Client: The site on my target, a bacterial catechol 2,3-dioxygenase-like lactoylglutathione lyase family enzyme, mixes charged side chains, hydrophobic patches and exposed backbone. How can a nanobody satisfy them all?

The target is: MSQSLFLVTLLVDDYDRAKAFYCGALGFDCLQDEVQPEGKRWVVVKPKGGDGAAFLLAKAVNETQKAAIGNQTGGRVGFFLKTDDFARDHAAMLARGVRFLEQPRHEVYGTVAVFSDPYGNTFDLIRHAAPTAS

The starting nanobody is: QVQLQESGGGLVQPGGSLRLSCAASGSSFSNYRLGWYRQDPGKGRELVALISPYGFANYAGSVKGRFTISRDNAKNTVYLEMSSLKPEDTAVYYCNAILHRSFRDPLEFWGQGTQVTVSS

The two are predicted to dock like this:
Amino acid sequence: MSQSLFLVTLLVDDYDRAKAFYCGALGFDCLQDEVQPEGKRWVVVKPKGGDGAAFLLAKAVNETQKAAIGNQTGGRVGFFLKTDDFARDHAAMLARGVRFLEQPRHEVYGTVAVFSDPYGNTFDLIRHAAPTAS
Amino acid sequence: QVQLQESGGGLVQPGGSLRLSCAASGSSFSNYRLGWYRQDPGKGRELVALISPYGFANYAGSVKGRFTISRDNAKNTVYLEMSSLKPEDTAVYYCNAILHRSFRDPLEFWGQGTQVTVSS
């Protein structure tokens, strides 16, 4: 039996503004960007090199969704982006203008720093501590 | 530790304007999500406006087009420009600041509130 989460919805105000951040500043791949009826688009962006979930960038269309832009988790860090080299990726993201909300922390479980997208959605950039027992 | 101080509330006629300010002390708000909430007696606080660290603004439907949130990180201050005020905007307005944290509840701070009354 095999299951995985393959898409996570991210509410945005504009597809192209969101793509500029996720593909430009974060370096994600834009896997799909397909026109749909009524000005909608199917836009999928994914971190490079992994087999985890991608984001579906979904344009907010009603007042409930618009109020939820940048606020999908009520103030908790909503997403966790694993890296195999924290220093490399942290420096590259800083150089591309990503706003980190703290200096990197070195915890027992790994190296971590919280960053934000333009909407206020928050992420851990995290490299898990090595080694594992196996 | 962050302390928030609201100002700018008062009595205004329908159709009037007010500017609320909220100044922070204790540390910089540059990385916080800032917001304004309001509260009617006997009810919970409702969201009015939010602004991200990047400056992206988000509004409740009832105030969109009439209110504008902005932030001045150099002055450690968040503003709410209110125009075309209606009697239903009467409430205590609270400033809010929130910092998201890994694997923990966010750090969250509230001001004491400032009264806005809209009546003829």
């Amino acid at each position: 039996m095999s299951q995985s989460l393959f898409l996570v919805t991210l509410l945005v105000d504009d597809y192209d503004r969101a793509k500029a951040f996720y593909c430009g500043a974060l370096g994600f791949d834009c896997l799909q960007d397909e026109v749909q009826p009524e000005g909608k688009r199917w836009v999928v962006v994914k971190p490079k090199g992994g087999d985890g979930a991608a984001f579906l960038l979904a344009k907010a269309v009603n007042e409930t969704q618009k109020a939820a832009i940048g606020n999908q988790t009520g103030g908790r860090v909503g997403f966790f982006l694993k890296t195999d080299d924290f220093a490399r990726d942290h420096a590259a993201m800083l150089a591309r203008g990503v706003r980190f909300l703290e200096q990197p922390r070195h915890e027992v479980y790994g190296t971590v720093a919280v960053f934000s997208d333009p909407y206020g959605n928050t992420f851990d950039l995290i490299r898990h501590a090595a080694p594992t027992a196996s | 530790q962050v302390q928030l101080q609201e100002s700018g509330g008062g009595l205004v006629q329908p159709g009037g304007s007010l500017r609320l300010s909220c100044a922070a002390s204790g540390s910089s708000f540059s990385n916080y999500r800032l917001g304004w909430y309001r509260q009617d007696p006997g009810k919970g606080r409702e969201l009015v406006a939010l602004i991200s660290p990047y400056g992206f603004a988000n509004y409740a439907g009832s105030v969109k087009g009439r209110f504008t949130i902005s932030r001045d990180n150099a002055k450690n201050t968040v503003y709410l420009e209110m125009s075309s005020l209606k009697p239903e905007d009467t409430a205590v307005y609270y400033c809010n600041a929130i910092l998201h944290r890994s694997f923990r509840d966010p750090l969250e701070f509230w001001g004491q509130g400032t009264q806005v009354t809209v009546s003829s």

Consultant: We can compare each variant with the parent sequence, meaning the best design so far. All structures and effects here come from computer prediction, with no binding measurements behind them. Numbering is sequential along each chain, with no antibody scheme.

Client: Take arginine 104 to glutamate in the nanobody's CDR3. The arginine sits near a like charge, target Arg105.

Consultant: That swap is predicted to be harmless, but gains nothing, so it is not kept. Glu104 makes a backbone hydrogen bond with target Arg76. Apparently the repulsion costs little.

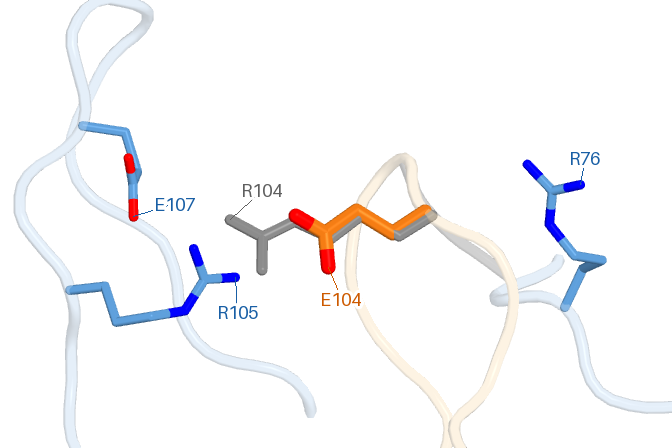
Arginine 104 to glutamate near target Arg76 and Arg105, with the old side chain gray, the new one orange and target residues blue. The close-ups each come from a single predicted structure, whose polar contacts are dashed; the text goes by what most predictions agree on, which may be fewer bonds.

Client: What about tyrosine 54 to aspartate in CDR2? The tyrosine lies against target Arg99, Ser116, Asp117 and Pro118, hydrogen-bonding to the backbone of the first two.

Consultant: This is predicted to be helpful and enters the parent sequence. Asp54 still touches Arg99 and Pro118 and forms a salt bridge with Arg99, which probably outweighs the lost hydrogen bonds.

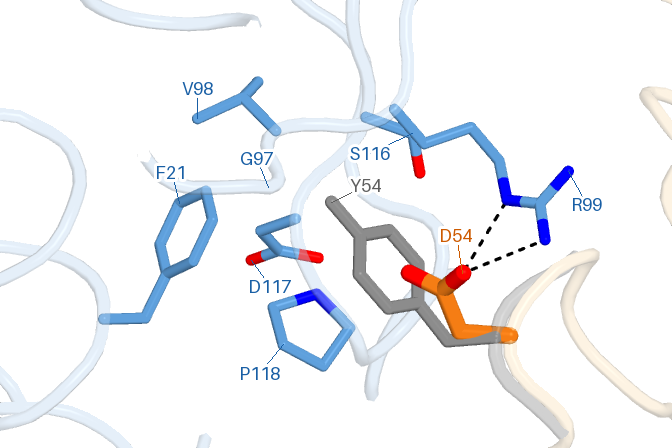
Tyrosine 54 to aspartate, with target Arg99, Ser116, Asp117 and Pro118.

Client: And isoleucine 98 to leucine? This CDR3 residue has no consistent contact with the target.

Consultant: Predicted to be helpful, so it carries forward. Leu98 rests on target Gly75, perhaps because branching farther from the backbone suits that flat spot. Binder Phe103 also reaches target Ile126, while binder Arg33 loses its hydrogen bond to target Gly70.

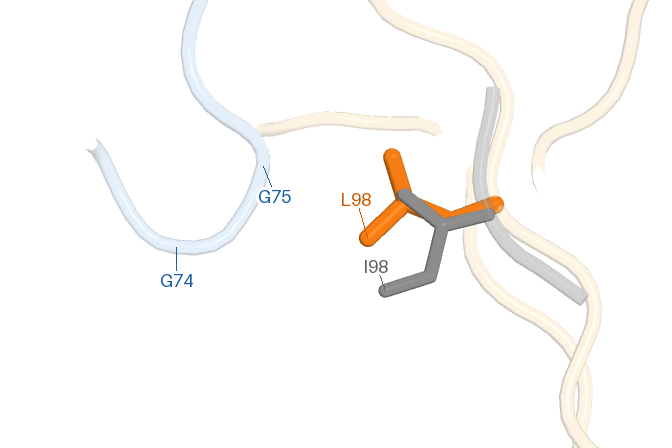
Isoleucine 98 to leucine beside target Gly74 and Gly75.

Client: Suppose we combine phenylalanine 56 to proline, tyrosine 59 to histidine, arginine 101 to leucine and proline 106 to arginine. Phe56 nestles against target Asp13, Ile69 and Tyr119. The others only graze the target: Tyr59 at Ala67, Arg101 at Val77 and Val114, Pro106 at Gly75 and Arg76.

Consultant: The set is predicted to be very harmful and is dropped. No reliable complex emerges. Losing the ring at 56 could matter, but the swaps cannot be separated.

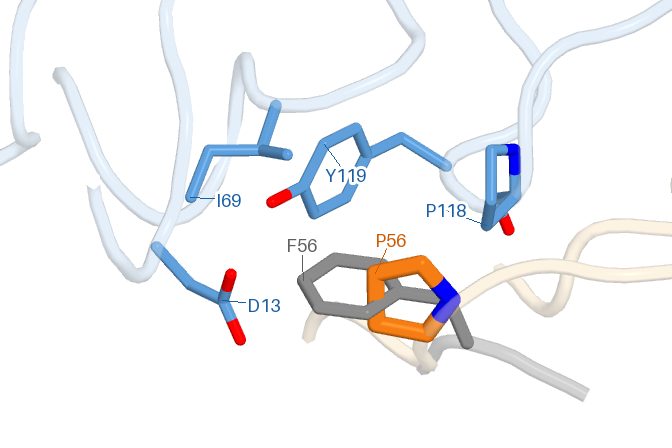
Phenylalanine 56 to proline, overlaid on the earlier design's pose, near target Asp13, Ile69 and Tyr119.

Client: How does arginine 104 to glutamate fare in the current parent sequence? Arg104, still near target Arg105, now has a backbone hydrogen bond with target Arg76.

Consultant: Again it is predicted to be harmless, without earning a place. The bond persists, as expected if it is independent of the side chain.

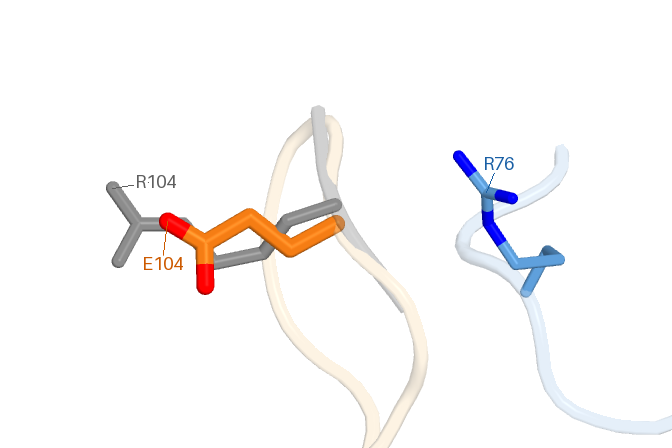
Arginine 104 to glutamate beside target Arg76.

Client: Consider serine 30 to glycine, serine 52 to tyrosine, proline 53 to serine and phenylalanine 56 to leucine. Ser30 has a backbone hydrogen bond with target Arg99, which Pro53 also touches. Ser52 bonds to the backbone of target Pro118, and Phe56 covers its Ile69 patch.

Consultant: Together they are predicted to be severely harmful, leaving the nanobody's placement uncertain. Tyrosine may crowd position 52, though any swap could be responsible. None is kept.

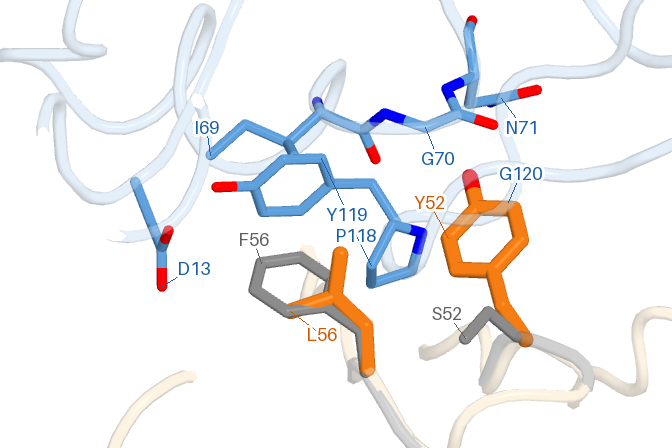
Serine 52 to tyrosine and phenylalanine 56 to leucine, overlaid on the earlier design's pose, near target Ile69, Pro118 and Tyr119.

Client: What of arginine 33 to serine, phenylalanine 56 to isoleucine, tyrosine 59 to phenylalanine and proline 106 to phenylalanine? Arg33 hydrogen-bonds to target Asn71, and the others sit as before.

Consultant: This variant is predicted to be highly harmful and is set aside. With no trustworthy arrangement to inspect, the cause stays open.

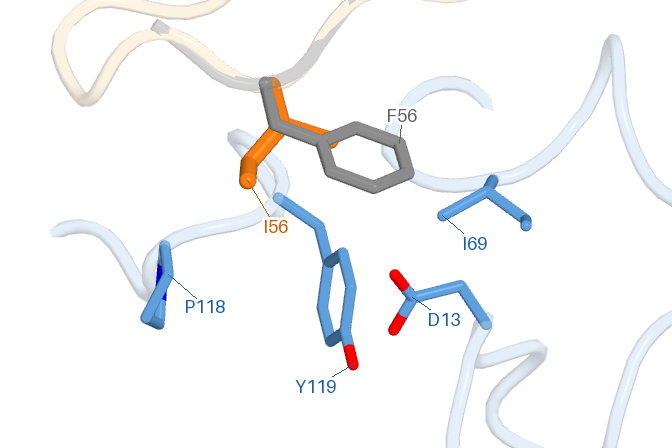
Phenylalanine 56 to isoleucine, overlaid on the earlier design's pose, near target Asp13, Ile69 and Tyr119.

Client: And serine 52 to glycine alone, where the serine bonds to target Pro118's backbone?

Consultant: It is predicted to be harmful, so serine stays. Gly52 makes no lasting contact, and binder Ser30 loses its bond to target Arg99. The hydroxyl probably helps seat CDR2.

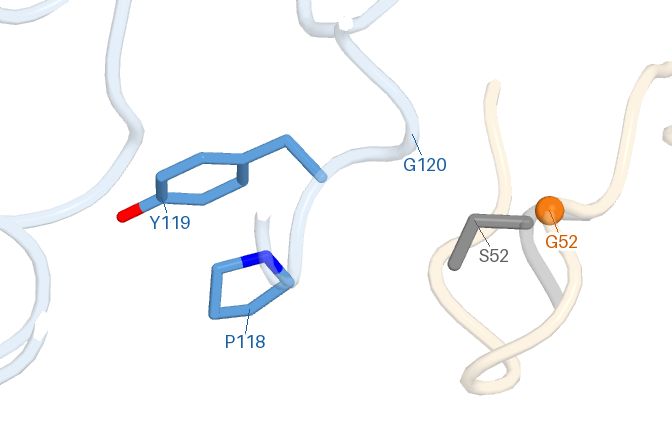
Serine 52 to glycine beside target Pro118, Tyr119 and Gly120.

Client: What about arginine 33 to tyrosine, at the CDR1 contact with target Asn71?

Consultant: By itself this is predicted to be very harmful, and no dependable complex forms. A rigid ring presumably cannot replace arginine's flexible reach and hydrogen-bond donors. Arginine stays.

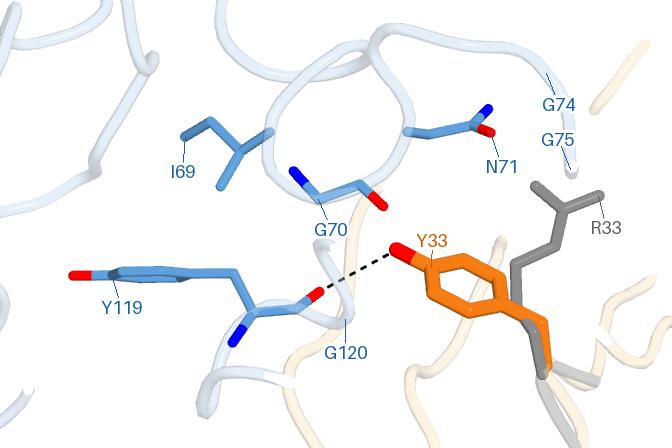
Arginine 33 to tyrosine near target Ile69, Gly70 and Asn71.

Client: Now tyrosine 32 to glutamine, proline 53 to valine, leucine 99 to lysine and arginine 104 to glutamate. Tyr32 has no regular target contact, Pro53 touches target Arg99, Leu99 brushes target Leu101, and Arg104 bonds to target Arg76.

Consultant: The combination is predicted to be helpful, and all four join the parent sequence. Val53 touches both Arg99 and Leu101, Glu104 keeps the backbone bond, and Gln32 and Lys99 make no firm contact. Binder Asn31 loses a hydrogen bond to Leu101, and binder Asp54 loses its packing. Wider coverage at 53 may contribute, but no swap can take sole credit.

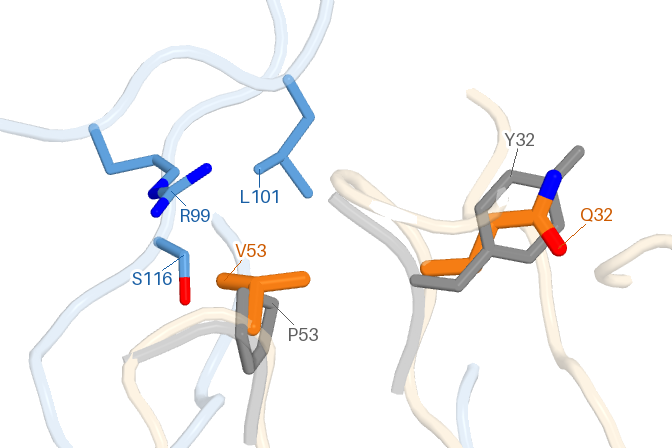
Proline 53 to valine and tyrosine 32 to glutamine, with target Arg99, Leu101 and Ser116.

Client: Then valine 53 to glutamine, against target Arg99 and Leu101?

Consultant: That is predicted to be helpful, and we keep it. Gln53 holds both contacts, binder Asp54 settles back against target Arg99 and Pro118, and binder His100 bonds to target Gly75's backbone. Binder Asn31 and Glu104 lose hydrogen bonds to target Arg99 and Arg76, respectively. The flexible side chain may let its neighbours fit better.

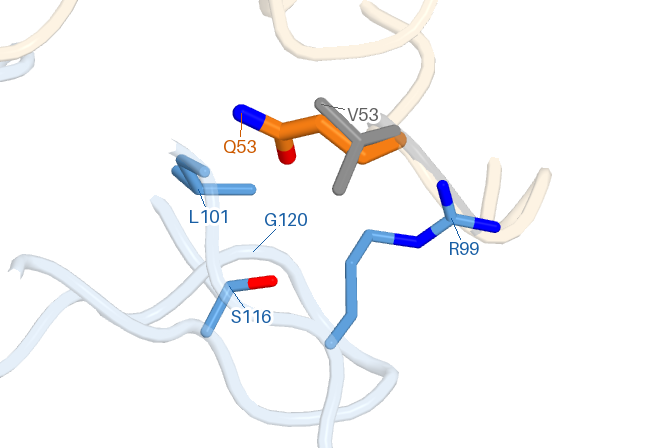
Valine 53 to glutamine beside target Arg99 and Leu101.

Client: Take arginine 33 to threonine, phenylalanine 56 to leucine, histidine 100 to methionine and phenylalanine 103 to methionine. Arg33 and Phe56 sit as before. His100 touches target Leu101 and hydrogen-bonds to Gly75 and Thr122. Phe103 meets target Phe80, Tyr109 and Ile126, with a backbone bond to Arg76.

Consultant: These are predicted to be severely harmful and are discarded. The complex becomes uncertain, plausibly because so many contacts change at once.

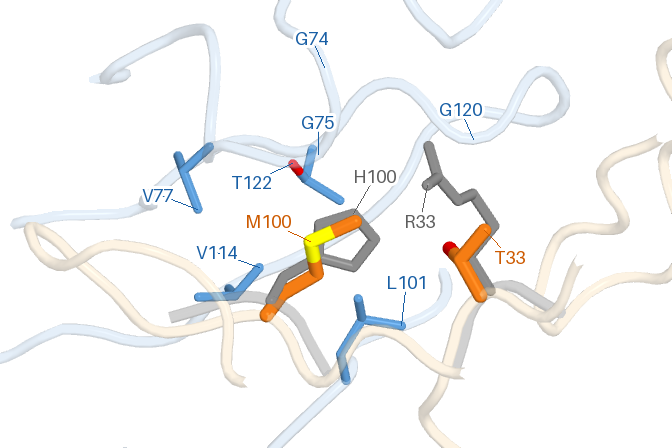
Histidine 100 to methionine and arginine 33 to threonine, near target Gly75, Leu101 and Thr122.

Client: And glutamate 104 to lysine? The glutamate just skims target Arg76.

Consultant: Reversing the charge is predicted to be harmless, and the parent sequence stands. Lysine's contact is equally faint, so charge here seems unimportant.

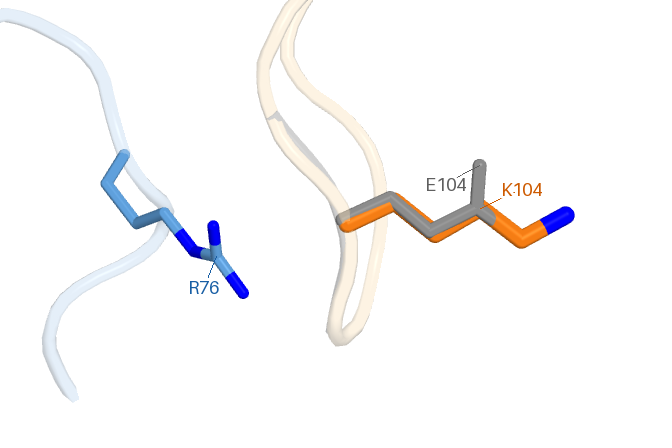
Glutamate 104 to lysine beside target Arg76.

Client: What about leucine 98 to tryptophan, over target Gly75?

Consultant: This one is predicted to be harmful, so leucine remains. Trp98 covers target Gly74 too, and binder Asn31 and Arg33 gain hydrogen bonds. However, binder His100 loses its contact with target Leu101 and its bond to Thr122, suggesting that the bulky ring displaces it.

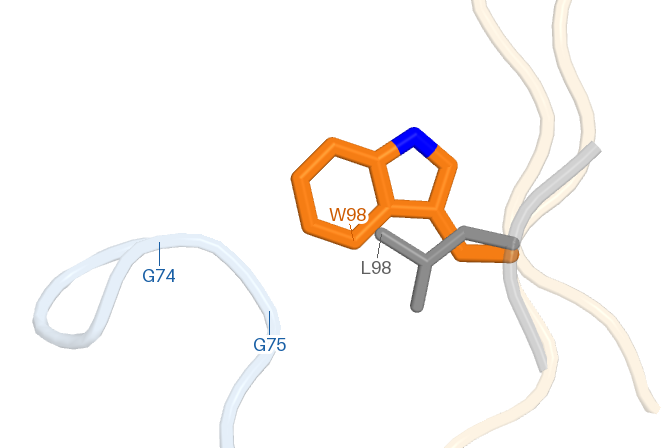
Leucine 98 to tryptophan beside target Gly74 and Gly75.

Client: And proline 106 to histidine? The proline now rests against target Gly75 and Arg76.

Consultant: The swap is predicted to be very harmful. His106 loses those contacts, binder Phe103 loses its backbone bond to Arg76, and binder Arg101 approaches the like charge of target Arg105. Binder Ser52 does gain contact with target Tyr119. Proline likely holds CDR3 in shape, and it stays.

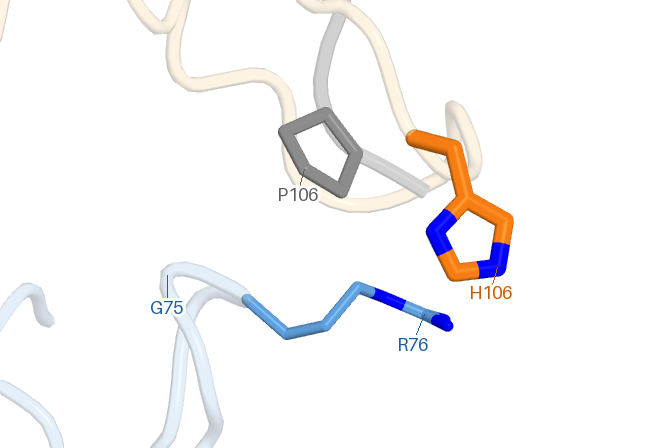
Proline 106 to histidine beside target Gly75 and Arg76.

Client: Which design is best overall?

Consultant: The one carrying Gln32, Gln53, Asp54, Leu98, Lys99 and Glu104. It is predicted to be far better than the start, with a confidently modelled interface.

Its sequence is: QVQLQESGGGLVQPGGSLRLSCAASGSSFSNQRLGWYRQDPGKGRELVALISQDGFANYAGSVKGRFTISRDNAKNTVYLEMSSLKPEDTAVYYCNALKHRSFEDPLEFWGQGTQVTVSS

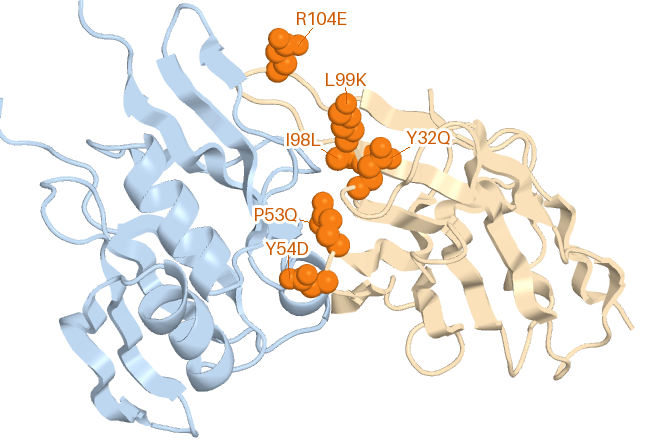
The final complex, with the target pale blue, the nanobody pale orange and side chains that differ from the start as orange spheres.

Client: So what does this target want?

Consultant: The predictions favor aspartate at binder position 54 to pair with target Arg99, flexible glutamine at 53 and a small hydroxyl at 52 for the target's backbone. They also favor arginine at 33 reaching target Asn71, and leucine at 98 and proline at 106 against target Gly75.

Binder Phe56 and Phe103 cover hydrophobic patches, while Asn58, His100, Ser102 and Asp105 supply polar contacts, though none is tested alone. Position 104 accepts either charge. The predictions argue against tyrosine at 33, glycine at 52, tryptophan at 98, histidine at 106 and replacing several of the main contacts together.